Student: One leucine on a target helix is approached by two binder helices at once. It belongs to a response regulatory domain-containing protein from Planctomycetia.

The target sequence is MIAYLSHDQVNRTLVRRMARRLGLDLVVLSLKEADQAVAADLLVLDLDSLPSDTRSKLFLRVGNGELRSGVAVHSYHLTSSEARTLQVAGVRVTRRLTAAVFVVRKLAVA

The starting minibinder is MSSTEELRKFNELLYIFHRIKRAAEKEYKNSPKYRFLNSILKKIEKKLYRMFDRLPVSVIEADAN

This is the structural model for those sequences.
Amino acid sequence: MIAYLSHDQVNRTLVRRMARRLGLDLVVLSLKEADQAVAADLLVLDLDSLPSDTRSKLFLRVGNGELRSGVAVHSYHLTSSEARTLQVAGVRVTRRLTAAVFVVRKLAVA
Amino acid sequence: MSSTEELRKFNELLYIFHRIKRAAEKEYKNSPKYRFLNSILKKIEKKLYRMFDRLPVSVIEADAN
């Protein structure tokens, strides 16, 4: 299962349309459905849509090496420190929504 | 205008949308500024959907490579 997790309605709508047009078997999840993201083989995370406490908890987990493989991050707004933390953990980051889903899928298949 | 340039403009407009959305979130919800920013966001949202629906599938797929 490939999942996209976002609180942003516009981003979720665009990803649903992308998945439909490309024939991707991709599940779009809101934050209320975040528990389903745990089961995903590949997760694309809309980092900028996360509440601040959730974002902070995520970076603690990434910094501790506790983030599972198969996670990619879509974000427009990373600090230099955040970007370094993600890079060190091997988490793929992109600013382009259209690229985020394909990047994670390509990595998982390889 | 090339399809690759259209994709670049789509991604740029999406970035602008999220910048304006963050600015609107800082405003009091009944303020004139909040209402103004949200009216802009609604217009940009419709444009984003139209731009995306017009993008060729091949262009969207090529962006991933």

How do they meet?

Tutor: That leucine is target L14, surrounded by the binder's F10, L14, Y49 and F52. The binder's first helix also reaches target D8, Y76 and H77, its second lies along target V10 to R21, and its third covers target L22, R96, T98 and F102. All structures and effects here come from computation, not experiment.

Student: Taking the start as the template, our best design so far, what do Y15H, D53N and L55D do?

Tutor: Predicted binding is about unchanged. In the first helix, H15 keeps target Y76 but loses H77. N53 trades a salt bridge to target R17 for a backbone hydrogen bond to R21, which loop residue 55 gives up. New contacts near target T98 may compensate. The template stays.

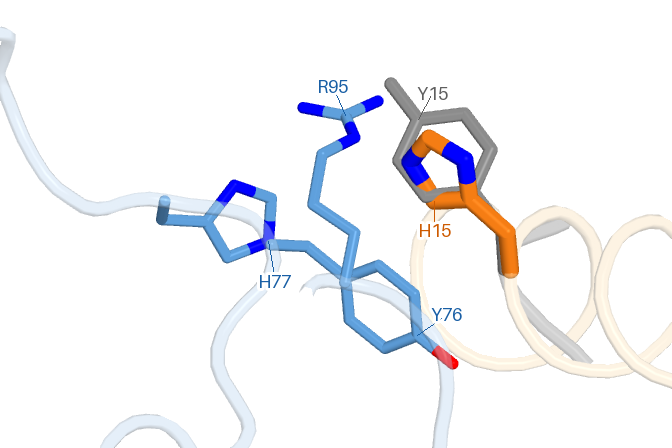
Y15H near target Y76, H77 and R95, with the old side chain gray, the new one orange and target residues blue. Dashes in these pictures mark polar contacts in a single prediction; the text goes by what most predictions agree on, which may be fewer bonds.

Student: And L14P, Y49N and R54K?

Tutor: They are strongly disfavored by the calculation, which finds no reliable complex. Binder L14 had packed against target L14, Y76 and L97, and Y49 against T13, L14 and R17, while R54 had no lasting contact. Proline probably disrupts the first helix, and asparagine cannot cover what tyrosine does.

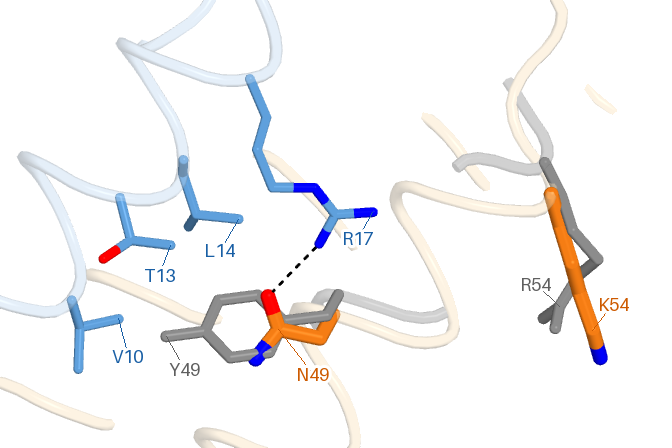
Y49N and R54K with target V10, T13, L14 and R17.

Student: What about R19W, L55I, P56I and E61N?

Tutor: This is a poorer predicted binder. Loop residue I56 gains packing on target M18 and R21, but binder 52 and 55 lose their backbone bonds to R21. In the third helix, the shorter N61 no longer reaches target L22 and F102. W19, like the arginine, only grazes target H77.

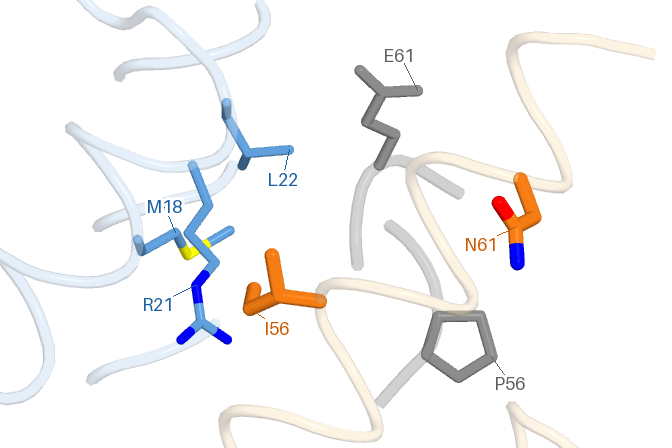
P56I and E61N near target M18, R21 and L22, with the old binder superimposed on the new pose.

Student: Next, Y15M, R54W and A64V?

Tutor: The calculation is indifferent. M15 retains target Y76 without H77, position 54 remains out of contact, and V64 rests on target F102 as alanine does.

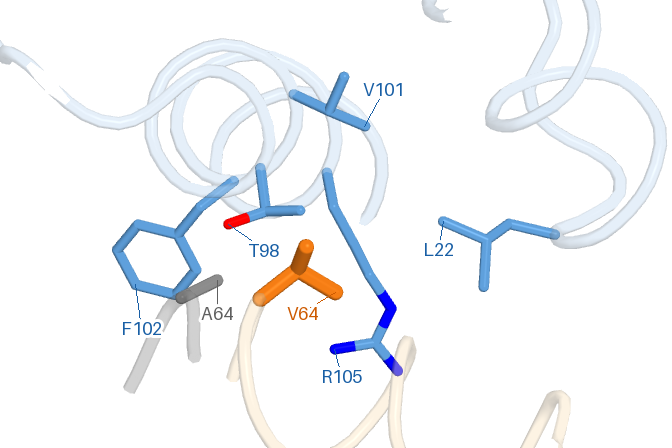
A64V near target T98, F102 and R105.

Student: How do L7Q, F10R and Y15E fare?

Tutor: They are predicted to destabilize the complex. E15 exchanges target H77 for a salt bridge to R95, and position 7 stays uninvolved. R10 abandons target L14, plausibly because a charged group suits that leucine less than a ring does.

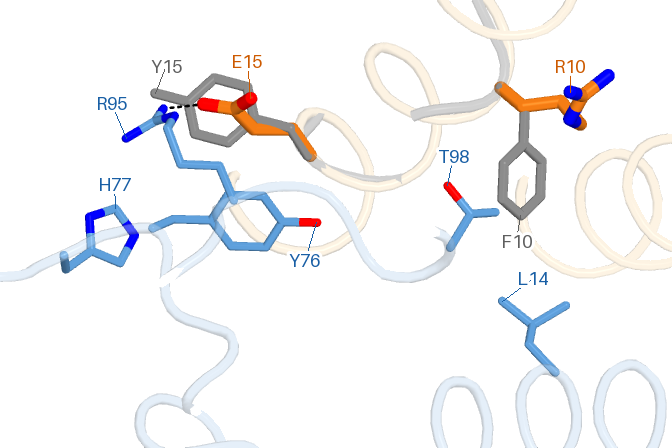
Y15E and F10R with target L14, Y76 and R95.

Student: What happens with S3A, L7F, R8E and E45R?

Tutor: This design is favored by the calculation and becomes the template. Two idle first-helix positions now engage: F7 packs on target T98, and E8 pairs with target R96, where the old arginine offered a like charge. R45 packs on target V10 as glutamate did, A3 stays clear, and binder I60 gains target F102. The new contacts probably help, though no substitution is isolated.

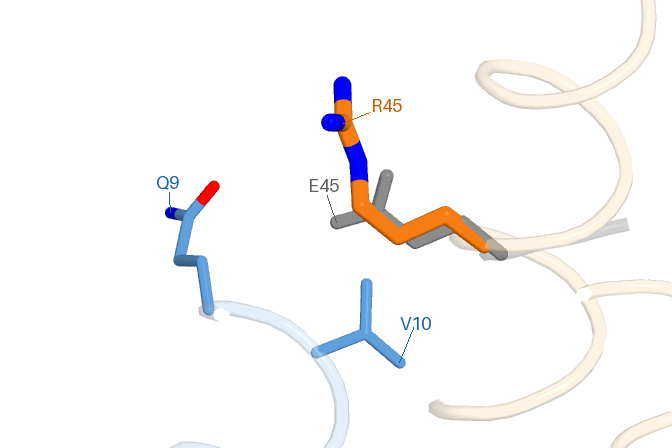
E45R beside target Q9 and V10.

Student: From there, E8K, F10I and N65G?

Tutor: The result is a much poorer predicted binder. K8 reverses the charge and loses the bridge to target R96, while I10 falls short of target L14. Those losses seem likelier causes than the terminal glycine, since N65 only brushed target K106.

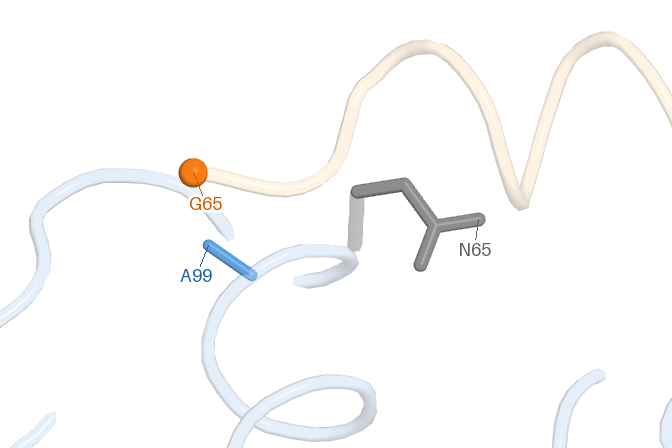
N65G near target A99, with the old binder superimposed on the new pose.

Student: And N11V, V57G and D63H?

Tutor: The calculation disfavors them. V11 packs more closely on target R96, but in the third helix G57 loses its packing on target L22 and R21. H63 forfeits the aspartate's salt bridge to R96 and its hydrogen bonds to target T98 and the A99 backbone. A small carboxylate appears well suited to that cluster of donors.

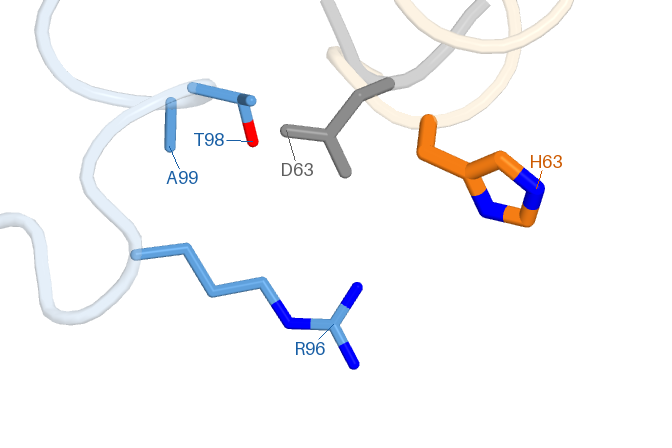
D63H with target R96, T98 and A99.

Student: What of R45L, L55A and E61L?

Tutor: They are predicted to destabilize the complex. Yet each keeps its target partners: V10 for position 45, R21 for 55, and L22 and F102 for 61. Binder I60 slips off F102 while A64 gains target T98, so the contacts offer no clear explanation.

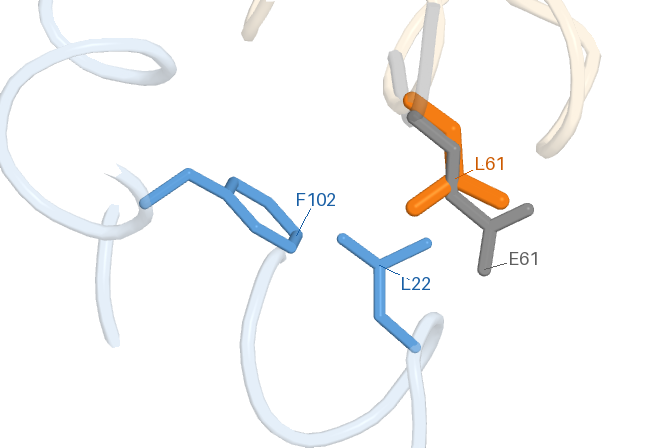
E61L against target L22 and F102.

Student: Then L14M, F17R and L55W?

Tutor: This too is a poorer predicted binder. M14 still packs on target L14 and L97, W55 keeps the backbone bond to target R21, and binder R17 adds a salt bridge to target D8 while holding V10. However, binder E8 loses target R96 and binder H18 loses its hydrogen bond to target N11, which may outweigh the gain.

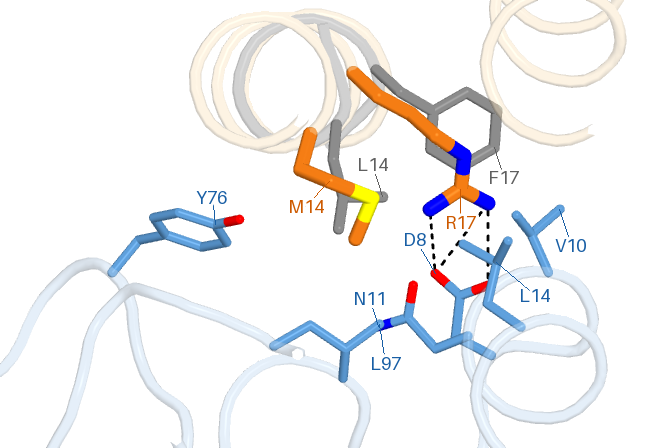
L14M and F17R with target D8, V10, L14 and L97.

Student: What do I16T, R19N and R22S give?

Tutor: They are predicted to stabilize the complex, making this the new template. The contacts hardly say why. Along the first helix, T16 remains away from the target, N19 just grazes target H77, and S22 drops the arginine's packing on it. Removing two positive charges might help against an arginine-rich target, but that is conjecture.

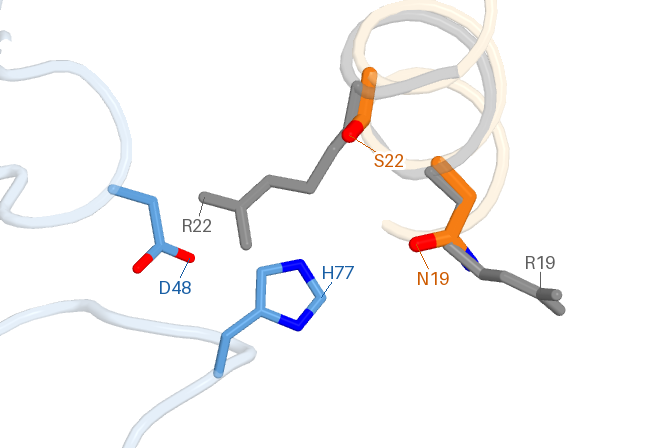
R22S and R19N near target D48 and H77.

Student: How about E8Y, Y15L, F17W and E61M?

Tutor: The calculation strongly disfavors them. L15 keeps target Y76, M61 keeps target L22 and F102, and W17 adds a hydrogen bond to target D8 while retaining V10. The evident loss is the bridge from position 8 to target R96, though it may not explain the whole drop.

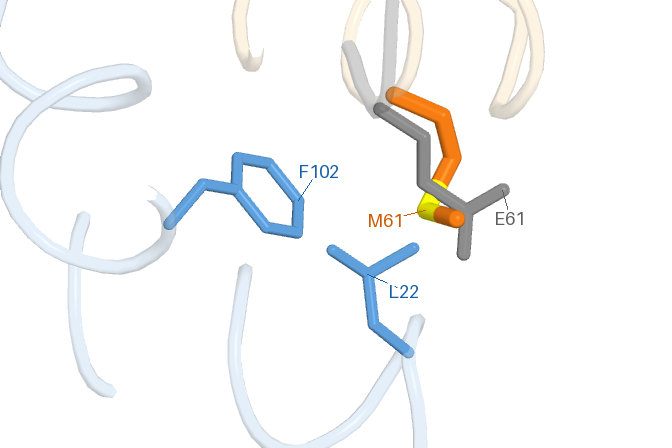
E61M against target L22 and F102.

Student: And F10I, F52W, V57D and A64W?

Tutor: That is a far poorer predicted binder. I10 again misses target L14. In the second helix, W52 keeps target L14 and M18 but leaves R17 and R21 for L97 and T98. D57 swaps target L22 for a salt bridge to R21, and W64 moves from target F102 and K106 to V103. The bulky rings may be distorting the fit.

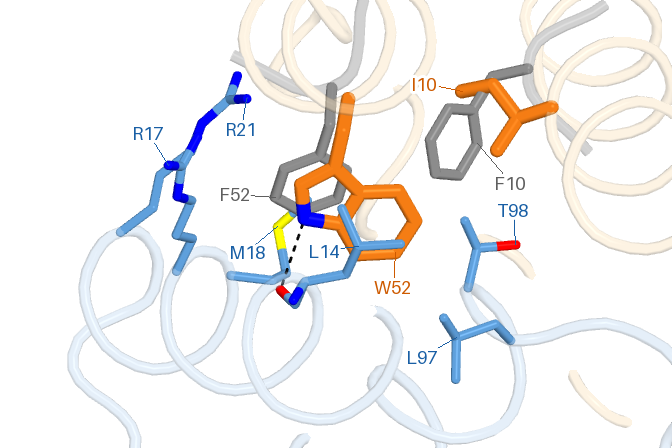
F52W and F10I with target L14, M18, L97 and T98.

Student: What comes of N38S, K47T and E61R?

Tutor: Predicted stability is essentially level, so the template stands. Second-helix positions 38 and 47 are away from the target before and after. R61 packs on target F102 and hydrogen-bonds to the L22 backbone, perhaps offsetting its closeness to the positive target R105.

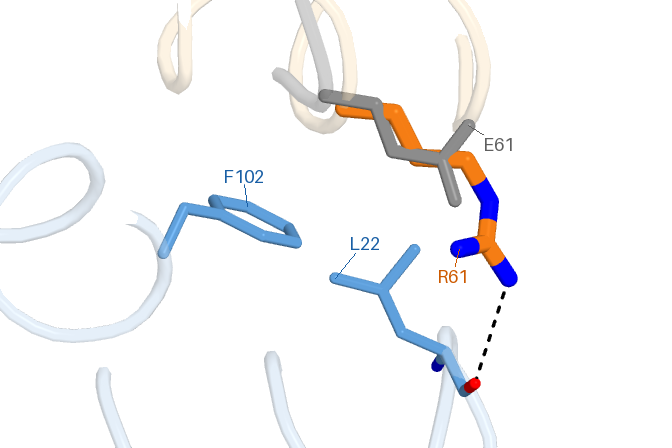
E61R beside target L22 and F102.

Student: Next, Y49S, D63V, A64L and N65E?

Tutor: They are predicted to destabilize the complex severely, leaving no dependable pose. Serine cannot replace a ring spanning target V10, T13, L14 and R17, and valine cannot make D63's polar bonds. Either could be responsible, as could the changes at 64 and 65, by target F102 and K106.

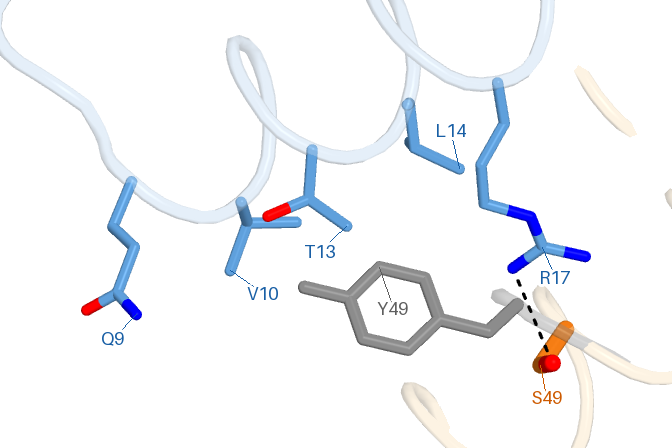
Y49S with target V10, T13, L14 and R17.

Student: What about N11W, L14V, D53E and D63L?

Tutor: These are heavily disfavored by the calculation. W11 adds target Y76 to its packing on R96, and E53 preserves the bridge to target R17. But the shorter V14 retreats from target L14 and L97 to Y76, and L63 loses the bonds to target R96, T98 and A99, both plausible costs.

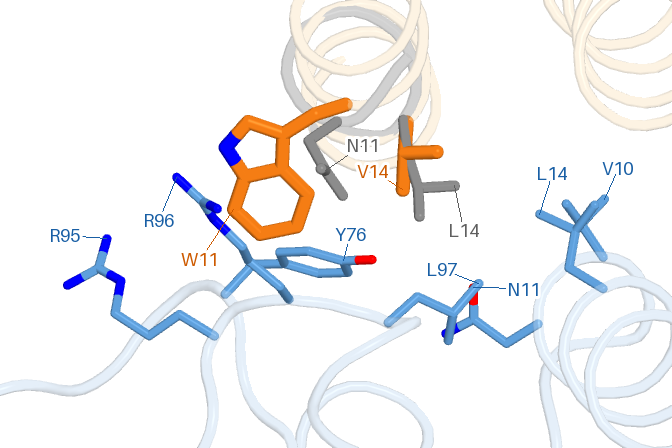
N11W and L14V with target L14, Y76, R96 and L97.

Student: And E8D, Y49H, E61R and A64M?

Tutor: The design is a much poorer predicted binder. D8 on the binder still bridges to target R96, R61 was tolerated earlier, and M64 packs on target F102 and K106, though without the backbone bond. H49 keeps target T13 and R17 but uncovers V10 and L14, so lost hydrophobic cover is a reasonable suspect.

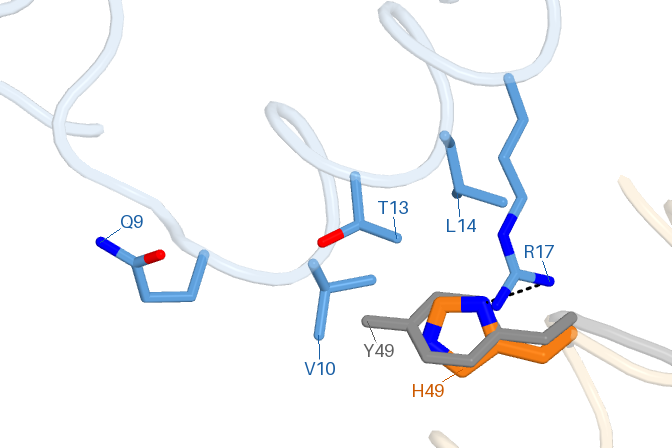
Y49H with target V10, T13, L14 and R17.

Student: How do Y15E, E25D and E61R compare?

Tutor: The calculation rates them level with the template. E15 keeps target Y76 and gains the R95 salt bridge, R61 holds target L22 without F102, and position 25 stays out of contact. Since Y15E is tolerated here, its earlier companions, L7Q and F10R, look more responsible for that design's decline.

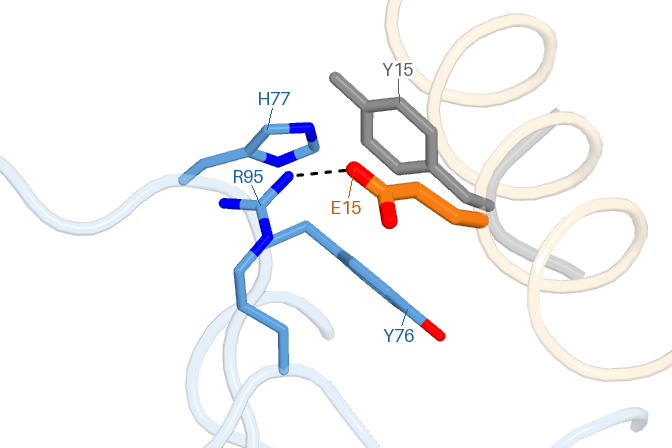
Y15E with target Y76, H77 and R95.

Student: And Y15E, K47T and E61R?

Tutor: Again predicted binding barely moves. E15 bridges to target R95, R61 packs only on target L22, and T47 touches nothing on the target. As in the previous design, binder N19 hydrogen-bonds to target H77, without a net benefit.

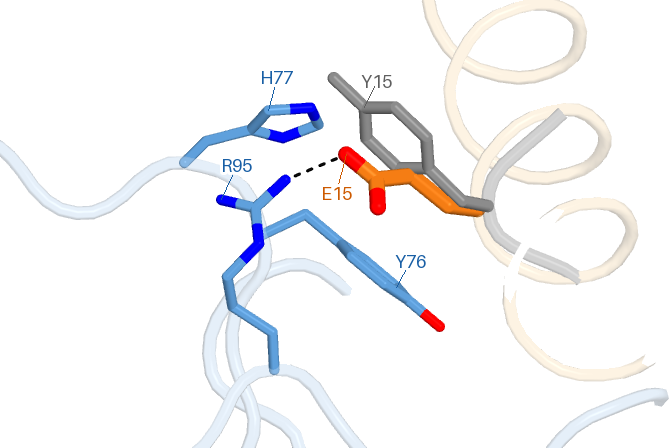
Y15E beside target Y76, H77 and R95.

Student: Which design is best overall?

Tutor: The template carrying S3A, L7F, R8E, I16T, R19N, R22S and E45R. It is a better predicted binder than the start, with a confidently modelled interface.

Its sequence is MSATEEFEKFNELLYTFHNIKSAAEKEYKNSPKYRFLNSILKKIRKKLYRMFDRLPVSVIEADAN

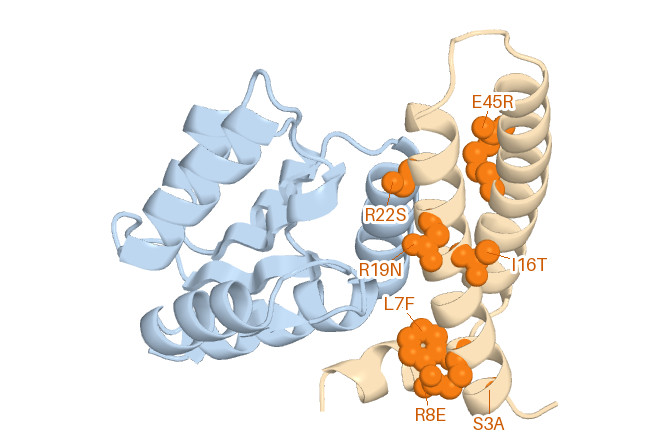
The final complex, with the target pale blue, the binder pale orange and side chains that differ from the start as orange spheres.

Student: So what does this target want?

Tutor: The predictions favor hydrophobic cover around target L14, from binder F10, L14, Y49 and F52. They favor acids at binder 8 and 63 facing target R96, with D63 also bonding to T98 and A99. The best design adds a ring at 7 against target T98, small polar residues at 19 and 22, and compact nonpolar ones at 57, 60 and 64 over target L22 and F102. Binder 15 accepts several side chains, and 61 takes glutamate or arginine.

They argue against proline in the first helix, shrinking or charging the residues around target L14, enlarging F52, and removing either acid facing R96. Extra salt bridges elsewhere bring no evident predicted gain. Because the substitutions come in groups, each preference remains an inference.